Interviewer: What is the target, and where is the site?

Designer: It is an N-acetyltransferase from Rathayibacter rathayi, possibly just one domain. The site is mostly loops and strands, with many acidic residues.

Interviewer: The target sequence is MWVLADASHEEALNHFVCADPPKWLWDKHRGRHHPSKWELETQSAIRGLRLPVPEDEGVILAMFGSEIAGVIWLSFDVDETQLLVRAIATHIDYRGTGLGGRLLDEGLRLLEANRLYHQLDCAFWANIHSSNDASKHLFASRGFVDIDESPVGTSPAGLHTWAKAPGLV

The starting antibody Fv, with heavy (HC) and light (LC) chains each numbered sequentially, is VH: QVQLVQSGAEVKKPGASVKVSCKASGYKIIFHPLHWVRQAPGQRPEWMGWITPATGKSKYSQKFQDRVNLTRDTSASTVFMELINLRFEDTAIYYCIRVDRRNPWGQGTLVTVSS VL: EIVLTQSPLSLPVTLGQPASISCRSSQDLRRRNGYSSLNWFQQRPGQSPRRLIYKASNRDSGVPDRFSGSGSGTDFTLRISRVEAEDIGVYYCMQTFQKPRTFGQGTRLEIK

Modelled complex:
Amino acid sequence: MWVLADASHEEALNHFVCADPPKWLWDKHRGRHHPSKWELETQSAIRGLRLPVPEDEGVILAMFGSEIAGVIWLSFDVDETQLLVRAIATHIDYRGTGLGGRLLDEGLRLLEANRLYHQLDCAFWANIHSSNDASKHLFASRGFVDIDESPVGTSPAGLHTWAKAPGLV
Amino acid sequence: QVQLVQSGAEVKKPGASVKVSCKASGYKIIFHPLHWVRQAPGQRPEWMGWITPATGKSKYSQKFQDRVNLTRDTSASTVFMELINLRFEDTAIYYCIRVDRRNPWGQGTLVTVSS
Amino acid sequence: EIVLTQSPLSLPVTLGQPASISCRSSQDLRRRNGYSSLNWFQQRPGQSPRRLIYKASNRDSGVPDRFSGSGSGTDFTLRISRVEAEDIGVYYCMQTFQKPRTFGQGTRLEIK
């Protein structure tokens, strides 16, 4: 069930879990670490949501009963011509179910509706950690390409800009 | 680093046409609309139109729609603005612009219409 | 289309002193989420315009903090807290609320 997030969802989102493991690890040699730190960063961003979001943003929830199984956070900056997937996450208990793809499809439907309504011709955007192979494959399957190519092949922050050109399906 | 580099100044007679190029570097043009603005001497800038390089579709302000043609060559990372049936009042600096948070402008192309 | 009216059109200033430029819109520029679709540009002699302020009050990257924008709806102000020699040029407001995007007449900032 697809739902636009409102104030009633804020508490559940403040406890959302999408990282595996769900918190930072520690040992005496490495200090604080995580095998997939981008998952924790996304989890922190979702937990920090204040609802309702501004009218130039949208948060779509995949609901399973009363549980939030997935979240996609979008922005629609008409004046700066930016249509952005800010975050996408599947709850840890719903990973591997194909929900991420369906969630992205719902998010892209809303971005397209805003692009048409505001008569924009800009791309859709996302920022994806270069080591986040799951997201890279997901976004590539929907026509996004990595446009942040460097001669050395890496970004200092590990975050690459991805874009889906207008007119692609 | 994003750059928009335009073709050089042109001198034309009334009734002729001009085609100004805008070559982009530091990004792929299929991901961003490109806009054209002109500025006559001592006047405010004036929006002419824009093109979506991914599709080749263009839109024009009502003032220019009968005389301006925007095209692109994605393999050359270049957009073109053609203005036909030139008049003396078309004397201006013509700019290509990527409209986003960076908001880069080309260096401008002076087109002088003189008999 | 939306008409933007700037005042003054010519602004002589003394270095180190403040300057203010006004822009009035023929239509309300507020989006539903409350921000105003109004930008300020600086055009130094012989250069292309450079954006200073977007959404009425936000400084663009690399713009010195002596520049500030204020206002909402139909009335906007660009303020320079202390004018420096490199600030000489023409300043334009520009609206992004409605197509075509339109500019004000410009305000020429001059020393003295």

Are the results measured?

Designer: No, structures and binding effects alike come from computation.

Interviewer: In round one, does LC Y54R/T96Y bind more tightly or more loosely than the starting design?

Designer: Far more loosely, by prediction. LC T96 hydrogen-bonds to target D79, while framework LC Y54 only grazes target E80. The variant has no reliable pose, but tyrosine may be too bulky to replace that threonine.

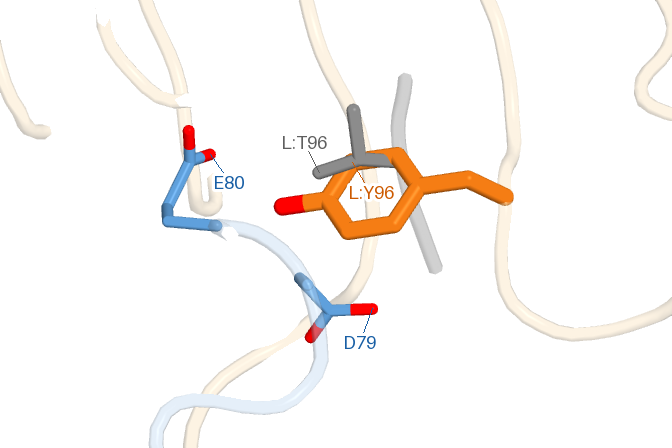
LC T96Y near target D79 and E80, with the old side chain gray, the new one orange and target residues blue. The close-ups each come from a single predicted structure, whose polar contacts are dashed; some don't hold up in repeat predictions, and the text doesn't count them.

Interviewer: Tag LC R31L/S37R: better, worse or tie?

Designer: Predicted much worse. LC R31 forms a salt bridge with target D79, and LC S37 hydrogen-bonds to it. The variant cannot be placed confidently. Leucine cannot pair with a carboxylate, and arginine may not fit the serine's space.

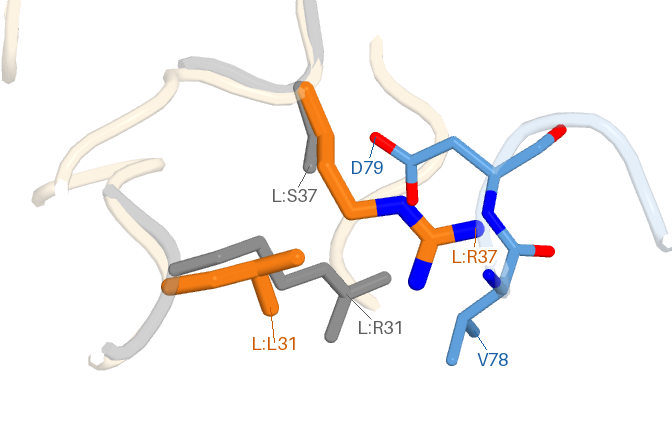
LC S37R/R31L laid onto the earlier pose, beside target V78 and D79.

Interviewer: I'm worried HC R101K with LC R31Y/S37H might wreck binding. Should I be?

Designer: Yes, binding is predicted to worsen sharply. HC R101 originally rests against target E80, and the same LC partners of target D79 are replaced again. Without a dependable pose, I can only suspect that disturbing them is costly.

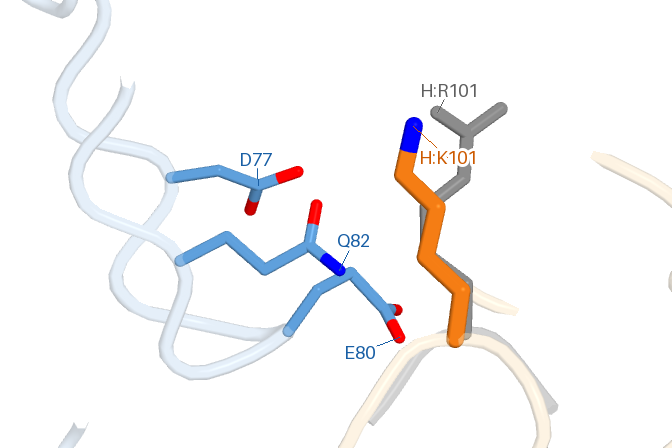
HC R101K with target D77, E80 and Q82.

Interviewer: Is HC H32Y/A54S tighter or looser?

Designer: Tighter in the model, making it the best design so far. HC Y32 lies against target W125, as the histidine did. HC S54 keeps alanine's contact with target P166 and adds a hydrogen bond to its backbone. That hydroxyl plausibly helps, though the mutations aren't tested separately.

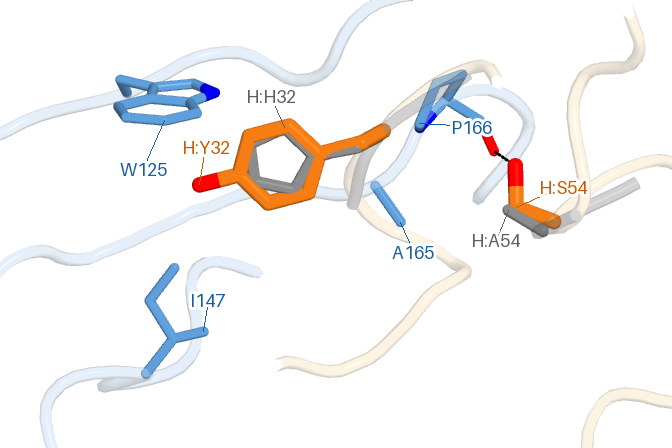
HC A54S/H32Y with target W125, I147, A165 and P166.

Interviewer: Which tag fits HC P33A with LC R31L/R101K?

Designer: Worse, by a wide predicted margin. HC A33 keeps proline's contact with target D121 but loses C122. LC L31 gives up the salt bridge to target D79, LC K101 loses arginine's hydrogen bond to that residue's backbone, and LC Y35 lets go of it too. The network around D79 seems to unravel.

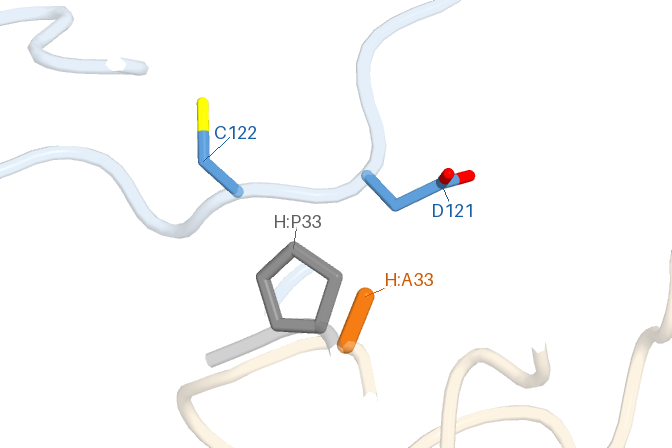
HC P33A beside target D121 and C122.

Interviewer: Should I worry about HC Y32F with LC K55H?

Designer: Yes, computed binding weakens. HC F32 still meets target W125 and adds I147. LC H55 trades lysine's salt bridge with target D77 for a hydrogen bond to D79, which LC Y35 releases. Losing the charge may outweigh the gains, which include an HC R98 salt bridge to target E149.

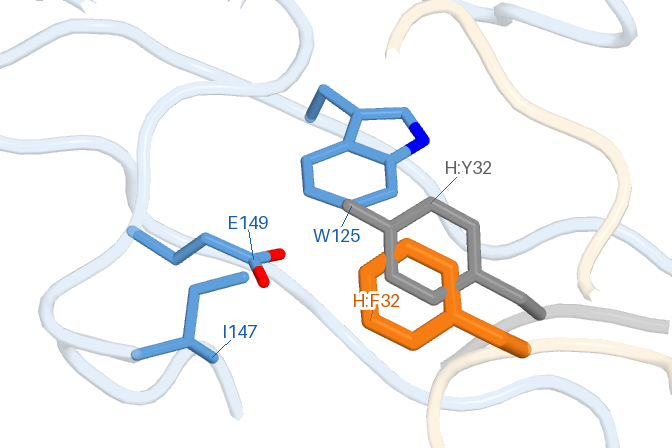
HC Y32F with target W125, I147 and E149.

Interviewer: Does HC V99A/R101K with LC K99Y tighten or loosen binding?

Designer: Neither; it is expected to bind about as well, and isn't kept. HC A99 preserves a backbone hydrogen bond to target T81, which needs no particular side chain. HC K101 touches target E80 but lacks the salt bridge arginine now makes with D77. LC Y99 drops lysine's hydrogen bond to the target Q119 backbone. Small gains elsewhere may compensate.

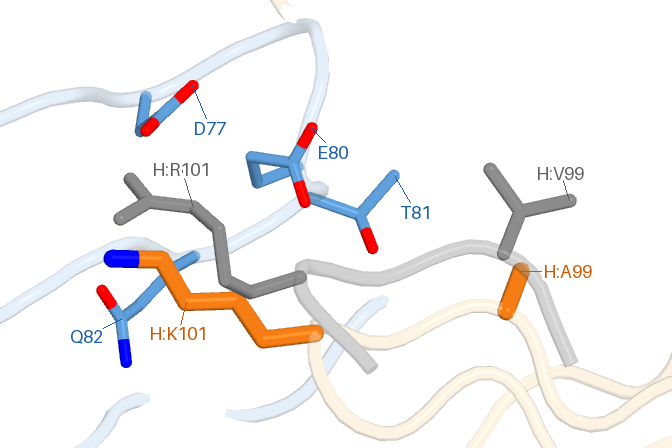
HC R101K/V99A with target D77, E80, T81 and Q82.

Interviewer: Better, worse or tie for LC K55Y/T96Y?

Designer: Far worse, the prediction says. These mutations replace a salt-bridge partner of target D77 and a hydrogen-bond partner of D79 with large neutral rings. No trustworthy pose emerges, as in the earlier round containing LC T96Y, so crowding is only a guess.

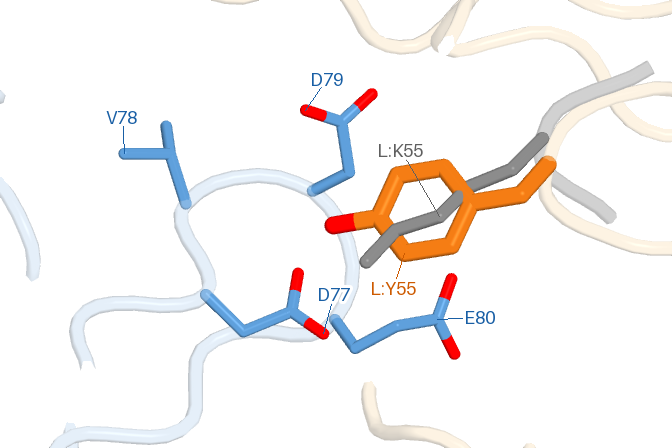
LC K55Y laid onto the earlier pose, near target D77, V78, D79 and E80.

Interviewer: Could HC T52S with LC R32T/G34R spoil binding?

Designer: No, it is predicted to enhance it, and becomes the best design so far. LC T32 gives up arginine's salt bridge to target E55 and settles against D56. Where glycine made no steady contact, LC R34 leans on target P54 and forms salt bridges with D56 and E57. HC S52 stays on target D121, while HC T55 takes over its contact with P166. The relocated charge may suit this acidic stretch better.

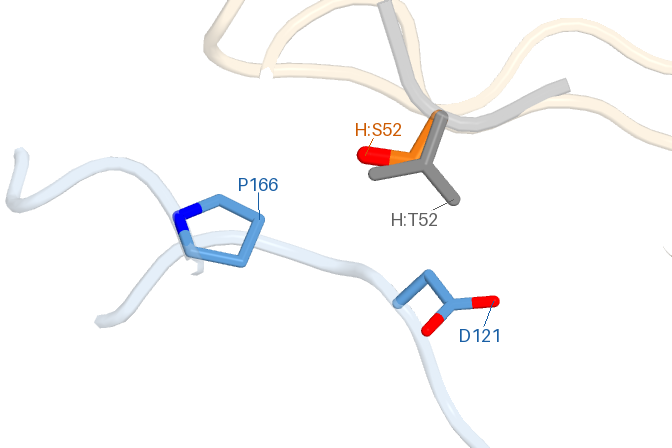
HC T52S with target D121 and P166.

Interviewer: Tighter or looser with HC Y27I/S52N?

Designer: Much looser in the model. HC I27 loses tyrosine's faint contact with target E149. HC N52 leaves target D121 and merely brushes P166 and G167, while HC T55 loses P166. The larger asparagine may unsettle this loop.

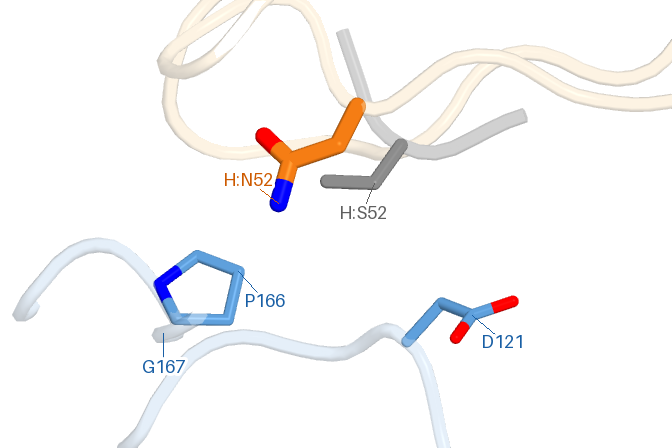
HC S52N with target D121, P166 and G167.

Interviewer: How would you tag LC R31G/T32P?

Designer: Predicted far worse. Glycine removes LC R31's contacts with target V78 and D79, and proline leaves target D56, just skimming Y117. LC R34 also loses its bridge to D56, although LC K55 gains one. Both mutations alter backbone flexibility, so the loop may rearrange as well as lose charge.

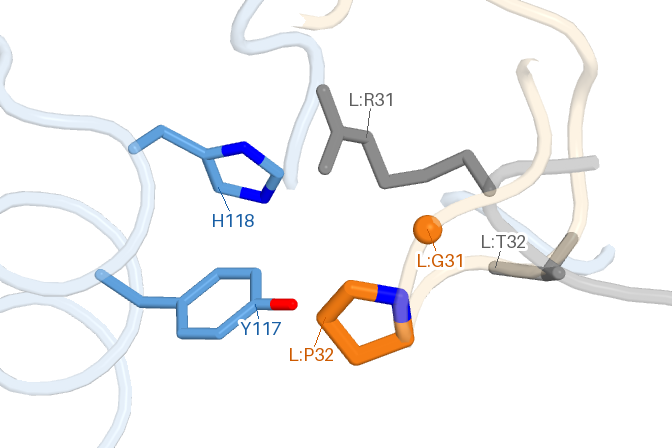
LC T32P/R31G near target Y117 and H118, with the old binder laid onto the new pose.

Interviewer: Is HC S54Y/R101Y cause for concern?

Designer: Yes, predicted binding falls steeply. HC Y54 lies against target A165 and P166 but lacks serine's backbone hydrogen bond. HC Y101 loses the salt bridge to target D77 and only grazes E80 and Q82. The rings seem poor substitutes for those polar contacts.

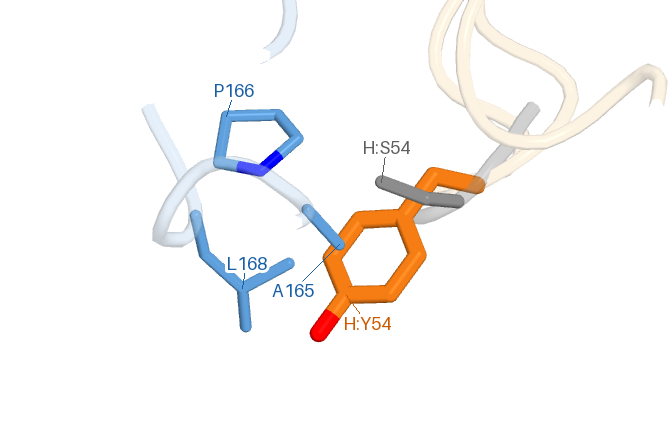
HC S54Y with target A165, P166 and L168.

Interviewer: Does HC S52N/T55L/R102L bind more tightly or more loosely?

Designer: More loosely, as modelled. HC N52 stays on target D121 here, HC L55 shifts from target P166 to G167, and HC L102 loses arginine's slight touch on target V152. Both asparagine variants lose the contact between HC position 55 and P166, which may matter.

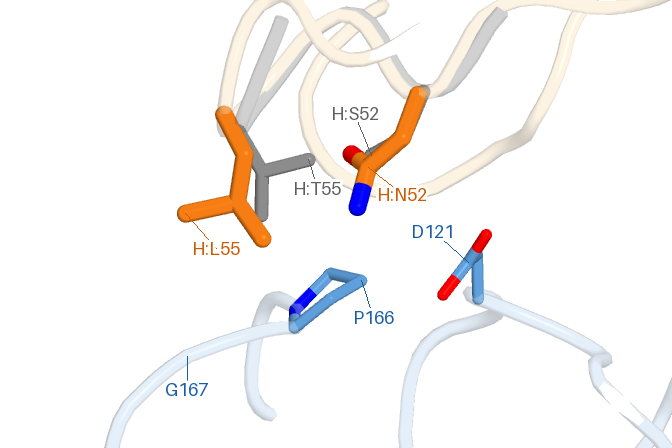
HC T55L/S52N with target D121, P166 and G167.

Interviewer: What tag goes on HC P33L with LC K99Y?

Designer: Predicted better, so both are kept. HC L33 retains target D121 and swaps C122 for T81. LC Y99 exchanges lysine's bond to the target Q119 backbone for contact with L120, which HC W50 now meets too. HC S52 gains a hydrogen bond to the target D121 backbone, though HC V99 loses its bond to T81. LC K99Y also appeared in a tie, so its value may depend on its neighbours.

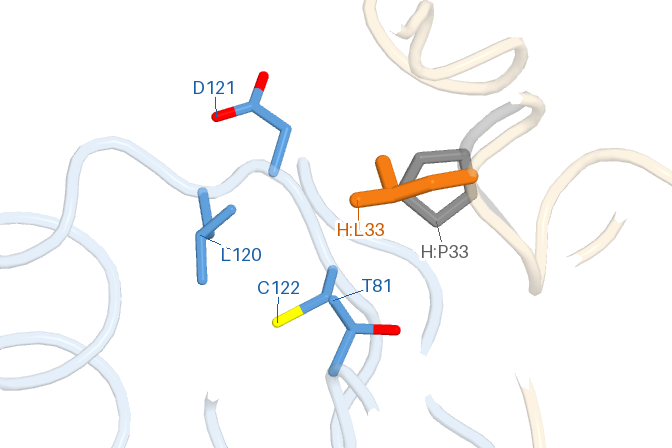
HC P33L with target T81, L120, D121 and C122.

Interviewer: Which design is best overall?

Designer: That one, predicted to bind far better than the start, with a confidently modelled interface. It carries HC H32Y/P33L/T52S/A54S and LC R32T/G34R/K99Y, and reads VH: QVQLVQSGAEVKKPGASVKVSCKASGYKIIFYLLHWVRQAPGQRPEWMGWISPSTGKSKYSQKFQDRVNLTRDTSASTVFMELINLRFEDTAIYYCIRVDRRNPWGQGTLVTVSS VL: EIVLTQSPLSLPVTLGQPASISCRSSQDLRRTNRYSSLNWFQQRPGQSPRRLIYKASNRDSGVPDRFSGSGSGTDFTLRISRVEAEDIGVYYCMQTFQYPRTFGQGTRLEIK

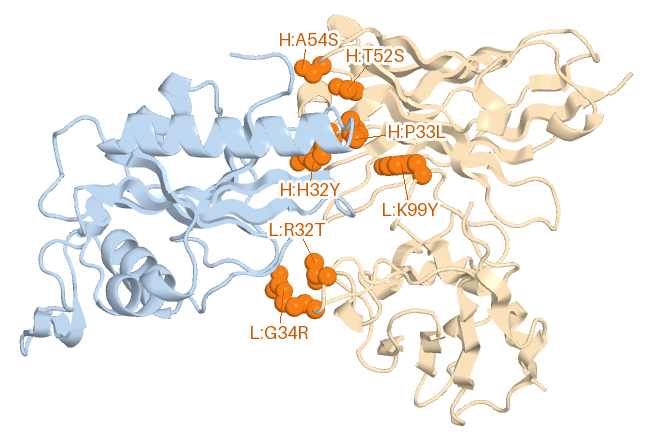
The final complex, with the target pale blue, the binder pale orange and side chains differing from the start as orange spheres.

Interviewer: So what does this target want?

Designer: The predictions favor positive charge facing its acidic residues: LC R31 at target D79, LC K55 at D77, framework LC R51 at E80, and LC R34 at D56 and E57. Around D79 they also favor LC Y35, LC R101 and the small hydroxyl side chains of LC S37 and T96.

They favor aromatic HC F31 and Y32 against target W125, and HC W50 and LC Y99 against target L120, with HC L33 nearby. Along target D121 and P166, small hydrogen-bonding residues suit HC positions 52, 54 and 55.

They disfavor bulk at those small positions and removing the charge at LC 31 or 55. Since every round combines mutations, each single-position preference remains an inference.